The binder covered a largely helical surface of its target, a UBC core domain-containing protein from Pezizomycotina. Leucine, isoleucine and aromatic side chains lay there among polar and charged groups, with neighbouring loops completing the site. All structures and binding effects described here were predicted by computation, not measured.

Target sequence: MAGSSRNASPIKRLMTELQTYQSDPNEALLELGPIDDDVMHWRAVMKGVVGTAYEGGRWLLDIHIPNAYPLSPPSIRFVTPICHPNVDFKTGEICLDTLKTAWTPALTITATMTTIHQLLTSAEPDSPLNVDVAQLFRIGDEIGAQSLIRFYTETERI

Starting minibinder, 89 residues: MSSKQLYFDNPKRNPEKEIPGYAFKLGDEVVLLRFKAKGESYEEIAELIERLETEDLSDEEIEEILERIIEILESSGDSEFSVYYFEAR

Backbone model:
């Protein structure tokens, strides 16, 4: 029975989240919202973290929202390539518990963006999607890892 | 068009103790050079890195500069270095 709880429109929840963002924009983002008035498909532009190898970077993210939102998490990926141990450089896939096993319906798109922004400075090199940069962290060459990150931040930005 | 050179770390650090990593594109690869060098060797390498940063160099010219840097590091008995080659993109 897909009663009112499943038919409780994610659109109303998402429009409320958008209005909240517009009233109090997230400092991690330059942009957040639907593409071409499709409330189930959003885009974000994320800023790099000041004081890190990501500083001055700007990345486009693609956000697909399932019909079961907020019971199911959004699918989020980087469209702009980013060098990060937990992001697949070619596909933009993000390895983050909040997007899967740690998702709860109390989370929002904006809160999820904040968590992804925090991931930029809280990498987990032991479960990598980008083995090149993760290996530099694993062998203790943190300056090397930051140099590689800086290189891609400068060459792959929008 | 030559690879874009990036100098991430602080260029004003003590050149005799710590030399930051330097990443640049060469052909289909990204080269990451990490080195510690002292005195005259560091100064010569710093000039070569400045050329990488300020000149519009071909891949062949970048390779020649990299080979020269490695030659200096190998001939300097107290220098330490690592060169990593990663597939670009």
């Amino acid at each position: 029975m897909a009663g009112s709880s499943r038919n409780a429109s994610p659109i109303k929840r998402l429009m409320t989240e958008l209005q909240t963002y517009q009233s109090d924009p997230n400092e991690a983002l330059l942009e957040l919202g639907p593409i071409d008035d499709d409330v189930m498909h959003w885009r974000a532009v994320m800023k790099g973290v000041v004081g890190t190898a990501y500083e001055g970077g700007r990345w486009l993210l693609d956000i697909h929202i399932p019909n079961a939102y907020p019971l199911s998490p959004p699918s989020i990926r980087f469209v702009t390539p980013i060098c990060h141990p937990n992001v697949d450089f070619k596909t933009g896939e993000i390895c983050l518990d909040t997007l899967k096993t740690a998702w709860t319906p109390a989370l929002t798109i904006t809160a999820t963006m904040t968590t992804i922004h925090q991931l930029l400075t809280s990498a987990e090199p032991d479960s990598p999607l980008n083995v090149d940069v993760a290996q530099l962290f694993r062998i203790g060459d943190e300056i090397g890892a930051q140099s590689l990150i800086r290189f891609y931040t400068e060459t792959e930005r929008i | 068009m030559s690879s874009k050179q990036l100098y991430f770390d602080n260029p004003k650090r003590n050149p005799e103790k710590e030399i930051p990593g330097y990443a640049f594109k060469l052909g289909d690869e990204v080269v990451l050079l990490r080195f510690k060098a002292k005195g005259e060797s560091y100064e010569e390498i710093a000039e070569l890195i400045e050329r990488l940063e300020t000149e519009d160099l071909s891949d062949e010219e970048i390779e020649e500069i990299l080979e020269r840097i490695i030659e200096i590091l190998e001939s300097s008995g107290d220098s330490e270095f690592s060169v990593y080659y990663f597939e670009a993109r």

Each variant was made by replacing binder residues in the best design so far.

## Variant 1: L6A

The model estimated that L6A left binding about the same. In the binder's first helix, L6 had rested against target E154. The smaller alanine only grazed target F151 and T155, while binder Y7 gained contact with target F151, perhaps offsetting the loss. The starting design was retained.

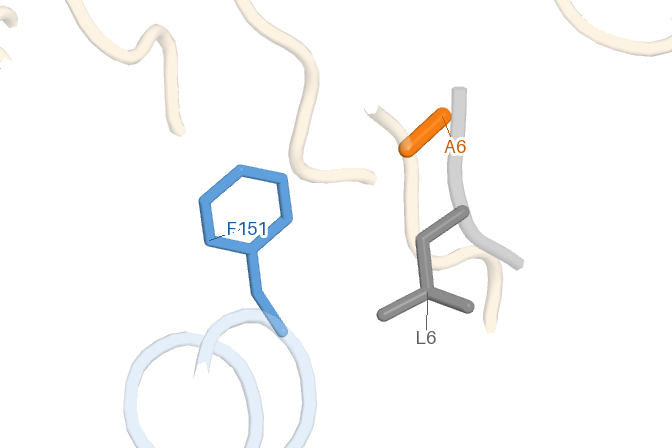
L6A near target F151, with the old binder laid onto the new pose, the old side chain gray, the new one orange and target residues blue. Dashes in these pictures mark polar contacts in a single prediction; the text goes by what most predictions agree on, which may be fewer bonds.

## Variant 2: F86H

The binder was altered by F86H, and its predicted grip loosened greatly. F86, on the third strand, had nestled against target D132, L136 and L148. With histidine there, the binder could not be placed reliably. A smaller, more polar ring probably suited the target's leucines poorly, and F86 stayed.

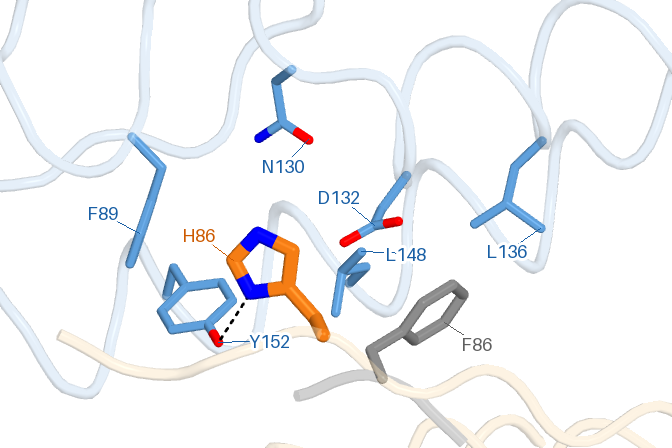
F86H among target F89, N130, D132, L136, L148 and Y152.

## Variant 3: Y22K, A23L and V30N

Carrying Y22K, A23L and V30N, the binder was expected to bind far less readily. On the first strand, Y22 had brushed target S147, while A23 joined second-strand V30 against target F151. No dependable pose emerged, and the variant was dropped. Leucine may have crowded the target's ring, or asparagine may have been too polar beside it, but the replacements could not be judged separately.

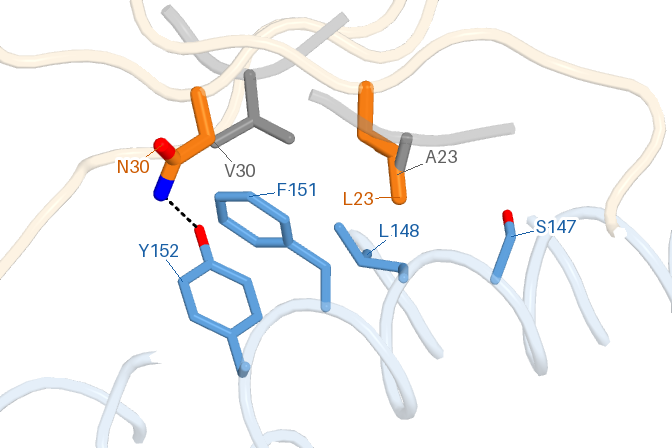
A23L and V30N beside target S147, L148, F151 and Y152.

## Variant 4: Y7K

Per the model, Y7K probably did not alter affinity. Neither tyrosine nor lysine at this first-helix position held a consistent contact with the target, which may explain why trading a ring for a positive charge mattered little in this pose. The starting design remained the best so far.

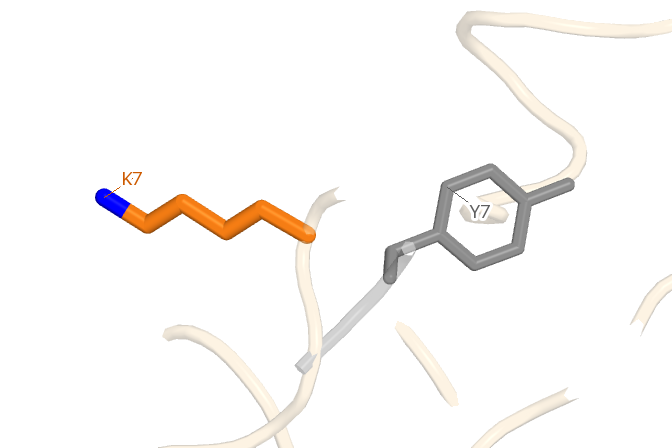
Y7K, with no target residue close enough to be drawn.

## Variant 5: D59E

For D59E, the computed call was no appreciable difference. The replacement lengthened a third-helix side chain while keeping its negative charge. Neither version engaged the target steadily, and it was not adopted.

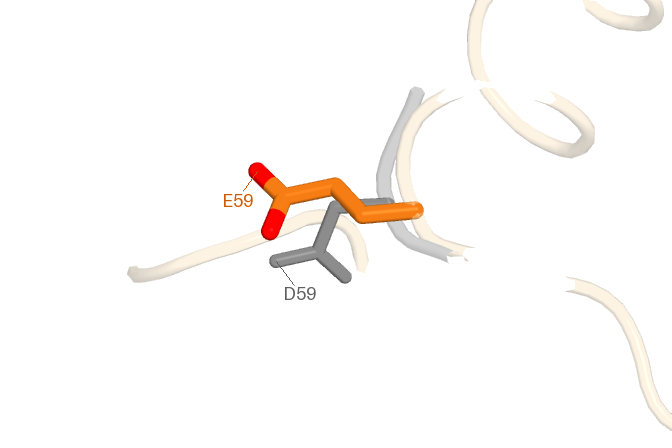
D59E, with no target residue near enough to show.

## Variant 6: F8Y, E18I and V30L

The model estimated that F8Y, E18I and V30L together diminished binding. On the second strand, L30 kept valine's contact with target F151 and also reached target L148 and Y152. However, loop residue 18 lost its hold on target I143, and first-helix residue 8 made no lasting contact in either form. Wider contact at one position did not ensure a better design, and the set was discarded.

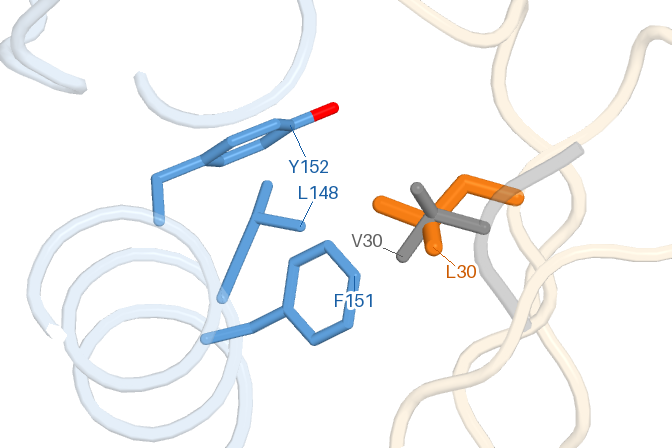
V30L beside target L148, F151 and Y152.

## Variant 7: E18R

E18R left the binder's modelled grip much as it was. The loop glutamate had leaned on target I143, whereas arginine only skimmed it. Reversing the charge plausibly mattered little beside an uncharged partner. The starting design stayed in place.

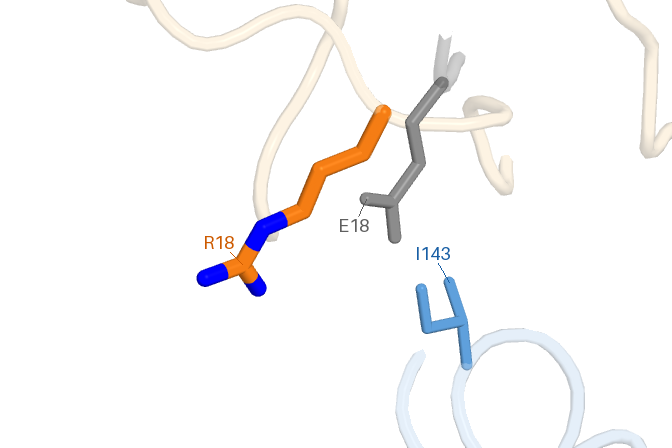
E18R beside target I143.

## Variant 8: P20G

With P20G, the binder was predicted to bind far more readily. This first-strand residue only grazed target I143 before and after, but the pose shifted. Binder D9 now met target R150, binder I19 settled against target I143, and binder Y84 added close contact with target D141.

Proline restricts the backbone and lacks an amide hydrogen, whereas glycine is highly flexible. That freedom may have let other residues seat better. This variant became the best design so far.

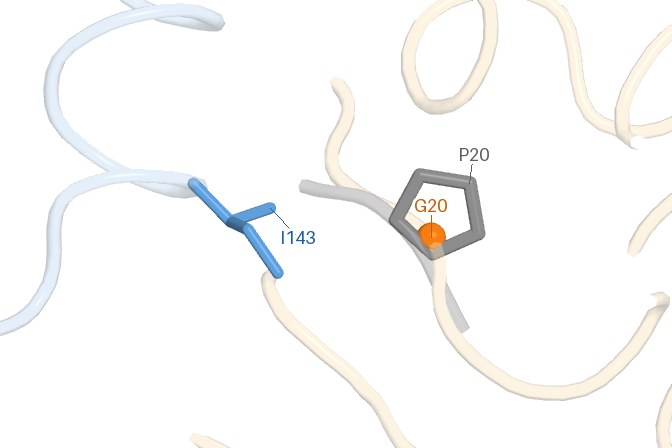
P20G beside target I143.

## Variant 9: K4R, F24Y and R34A

Per the model, K4R, F24Y and R34A together probably lowered affinity. First-helix residue 4 remained without a stable contact, and first-strand residue 24 still brushed target F151. On the second strand, A34 kept contact with target I143 but lost arginine's salt bridge to target D141.

Binder D9 also left target R150, binder L32 left target L136, and binder G21 lost its backbone hydrogen bond to target S147. The missing salt bridge was a plausible cause, though not isolated. The set was dropped.

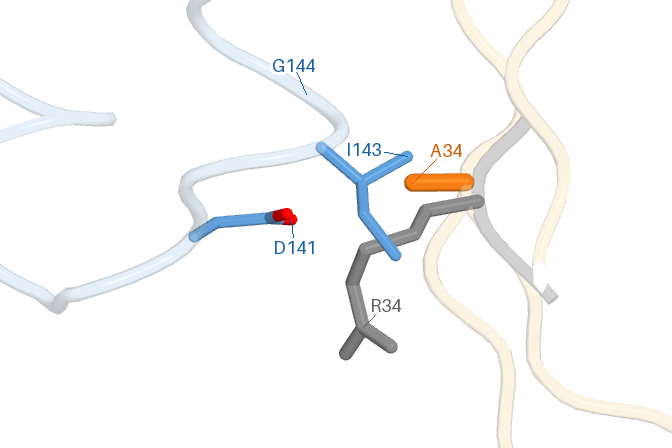
R34A beside target D141, I143 and G144.

## Variant 10: D9M, A23E and F24H

For D9M, A23E and F24H, the computed call was far worse. Loop residue D9 had formed a salt bridge with target R150, while first-strand A23 lay against target F151 and binder F24 grazed it. The variant found no trustworthy placement and was discarded. Methionine could not preserve the charge pair, and glutamate put charge where a methyl group had met a ring. Either could have hurt, as could the histidine.

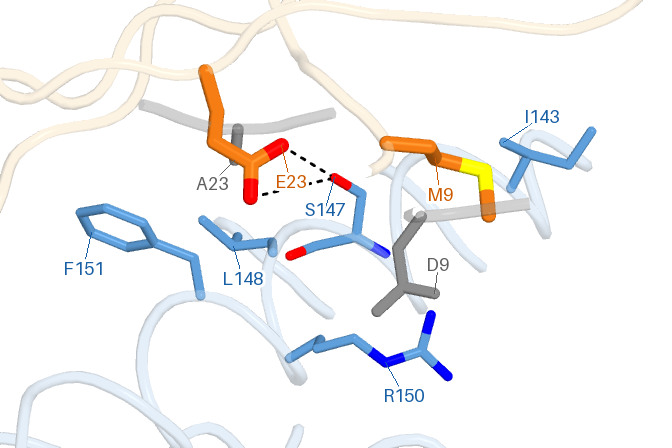
A23E and D9M with target I143, S147, L148, R150 and F151.

## Variant 11: Y22F

The model estimated that Y22F diminished binding. Removing the hydroxyl left this first-strand residue's faint contact with target S147 intact, although binder D9 no longer rested against target R150. The local contacts did not explain the decline, and tyrosine stayed.

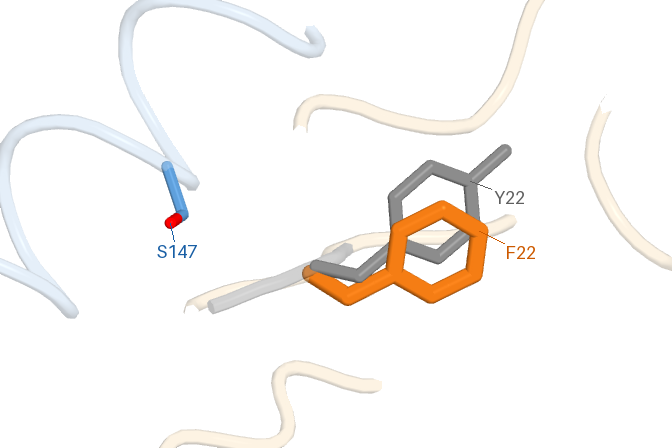
Y22F beside target S147.

## Variant 12: L6A, K25L and E53R

The binder was altered by L6A, K25L and E53R, and its predicted grip tightened. First-helix residue 6 gave up glancing contacts with target T52 and E55, and second-helix residue 53 had no regular partner in either form. On the first strand, L25 lay against target F151, as lysine had. Binder L32 gained contact with target S147, and binder R34 with target G144.

Leucine may have offered the aromatic ring a better nonpolar partner, but no replacement could be credited alone. All three joined P20G in the best design so far.

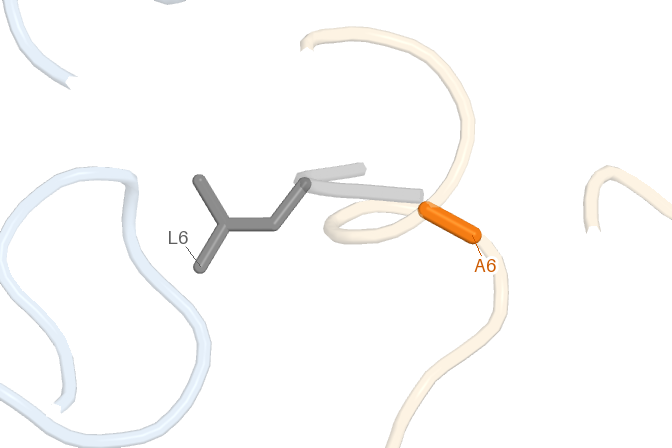
L6A, with the old binder laid onto the new pose and no target residue close enough to draw.

## Variant 13: Y7K, P15G and Y22F

Bearing Y7K, P15G and Y22F, the binder was expected to bind less readily. In the best design so far, first-helix Y7 rested on target I143, a contact lysine did not keep. Loop residue 15 still had no steady partner, and first-strand residue 22 still skimmed target S147.

The pose shifted, and binder F8 lost contact with target A53 and Q146, along with its backbone hydrogen bond to target S147. Y22F had already been unfavorable alone, so Y7K could not take all the blame. None was kept.

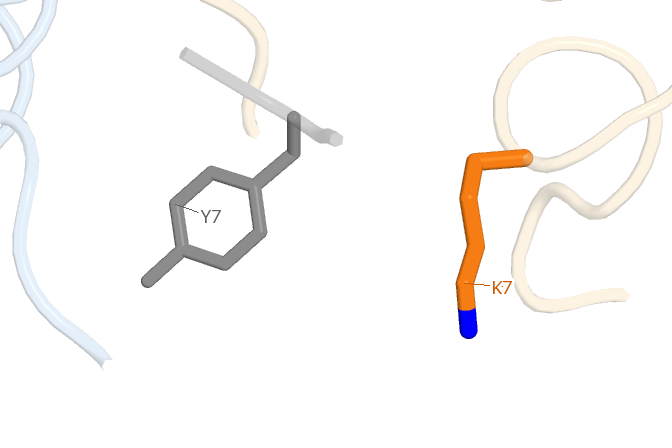
Y7K, with the old binder overlaid on the new pose and no target residue within drawing range.

## Variant 14: Y7K, G39E and D59E

Per the model, Y7K, G39E and D59E probably lowered affinity. Loop residue 39 and third-helix residue 59 made no persistent target contact before or after. Binder residue 7 again lost target I143, and binder F8 lost the same links to target A53, Q146 and S147. The repetition suggested that Y7K unsettled the first helix, without proving it. The variant was set aside.

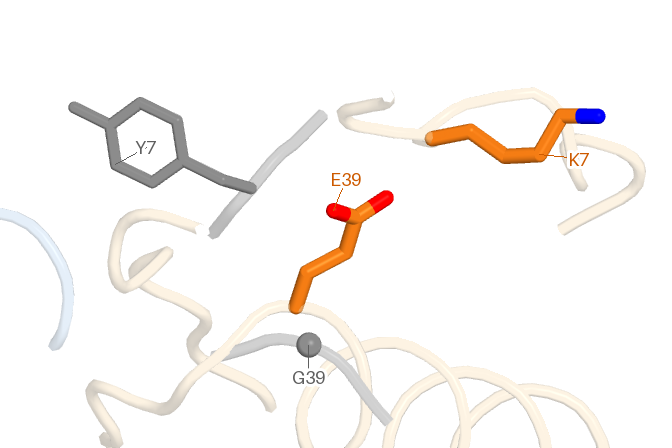
Y7K and G39E, with the old binder laid onto the new pose and no target residue near enough to show.

## Variant 15: G21A, R34E and F86L

For G21A, R34E and F86L, the computed call was far worse. First-strand A21 pressed against target I143, which glycine had only brushed. Second-strand E34 put a negative charge near target D141, replacing a salt bridge with likely repulsion. Third-strand L86 retained target D132 and L148 but no longer reached target L136.

The pose moved, and binder F8 again lost its links to target A53, Q146 and S147. Any of the replacements could have contributed, and none was carried forward.

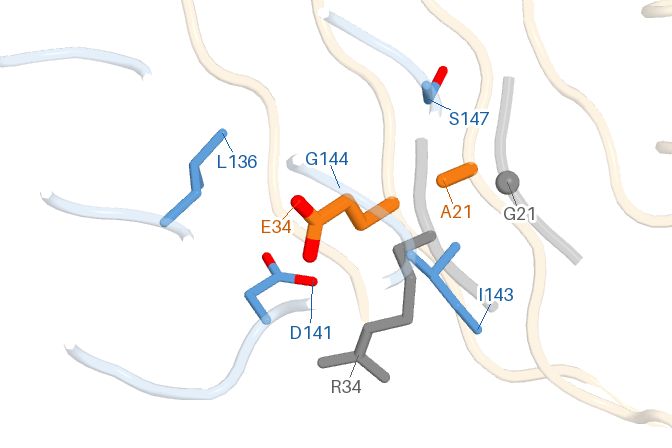
R34E and G21A with target L136, D141, I143, G144 and S147.

## Variant 16: Y7K, P11E and G39E

The model estimated that Y7K, P11E and G39E diminished binding. Loop positions 11 and 39 lacked steady target partners with or without the added charges. Once more, binder residue 7 released target I143, and binder F8 lost its links to target A53, Q146 and S147. The shared Y7K was the likeliest cause, and the set was dropped.

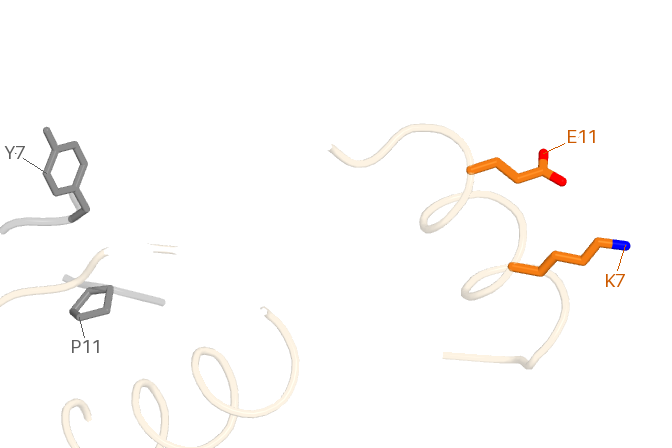
Y7K and P11E, with the old binder overlaid on the new pose and no target residue close enough to draw.

## Variant 17: Y7K

The binder was altered by Y7K alone, and its predicted grip loosened. Position 7 lost target I143, binder F8 lost its backbone hydrogen bond to target S147, and binder F8 and D9 no longer lay against target R150.

The same replacement had been neutral in the starting design, where Y7 had no steady partner. Once seated against the target's isoleucine, the ring apparently helped position its neighbours too. Y7 was retained.

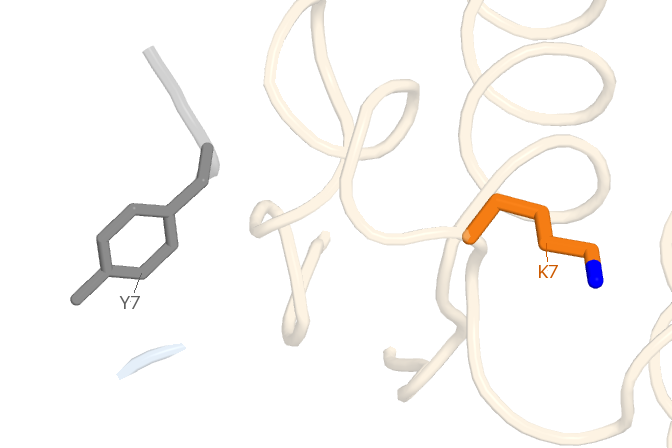
Y7K, with the old binder laid onto the new pose and no target residue within drawing range.

## Variant 18: Y22F

With Y22F alone, the binder was again expected to bind less readily. Both rings made only light contact with target S147, and this time binder R34 lost contact with target G144. The hydroxyl may have supported the binder's own structure around the first strand, but the target contacts gave no clear explanation. Y22 stayed.

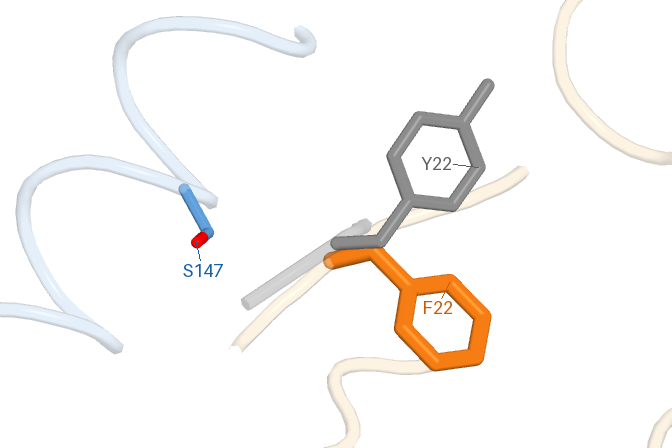
Y22F near target S147.

## The resulting design

The overall best was variant 12, carrying L6A, P20G, K25L and E53R. It was predicted to bind far better than the starting design, and its interface was modelled with confidence.

Final sequence: MSSKQAYFDNPKRNPEKEIGGYAFLLGDEVVLLRFKAKGESYEEIAELIERLRTEDLSDEEIEEILERIIEILESSGDSEFSVYYFEAR

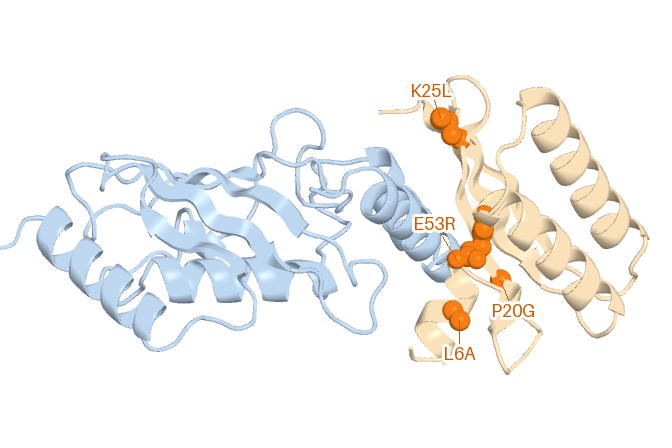
The whole final complex, with the target pale blue, the binder pale orange and side chains that differ from the start as orange spheres.

## What the target wanted

The predictions favored a mostly nonpolar strand face. Binder A23, L25 and V30 gathered around target F151, binder L32 covered target L136, G144 and S147, and the phenyl ring of binder F86 spanned target L136 and L148. Complementary polar groups accompanied them: positive R34 and hydrogen-bonding Y84 of the binder met target D141, negative binder D9 paired with target R150, and positive binder R89 paired with target D132.

The predictions also favored glycine over proline at binder position 20 and tyrosine over phenylalanine at 22, although both had only faint target contact. In the final pose, tyrosine at binder position 7 suited target I143, while aromatic binder F8 lay against target T52, A53, Q146 and R150 and made a backbone hydrogen bond to target S147.

The clearest replacements to avoid were F86H, Y22F and, once Y7 was engaged, Y7K. Combined variants argued more tentatively against bulk or charge at binder position 23, polarity at 30, and removing the charge at 9 or removing or reversing it at 34.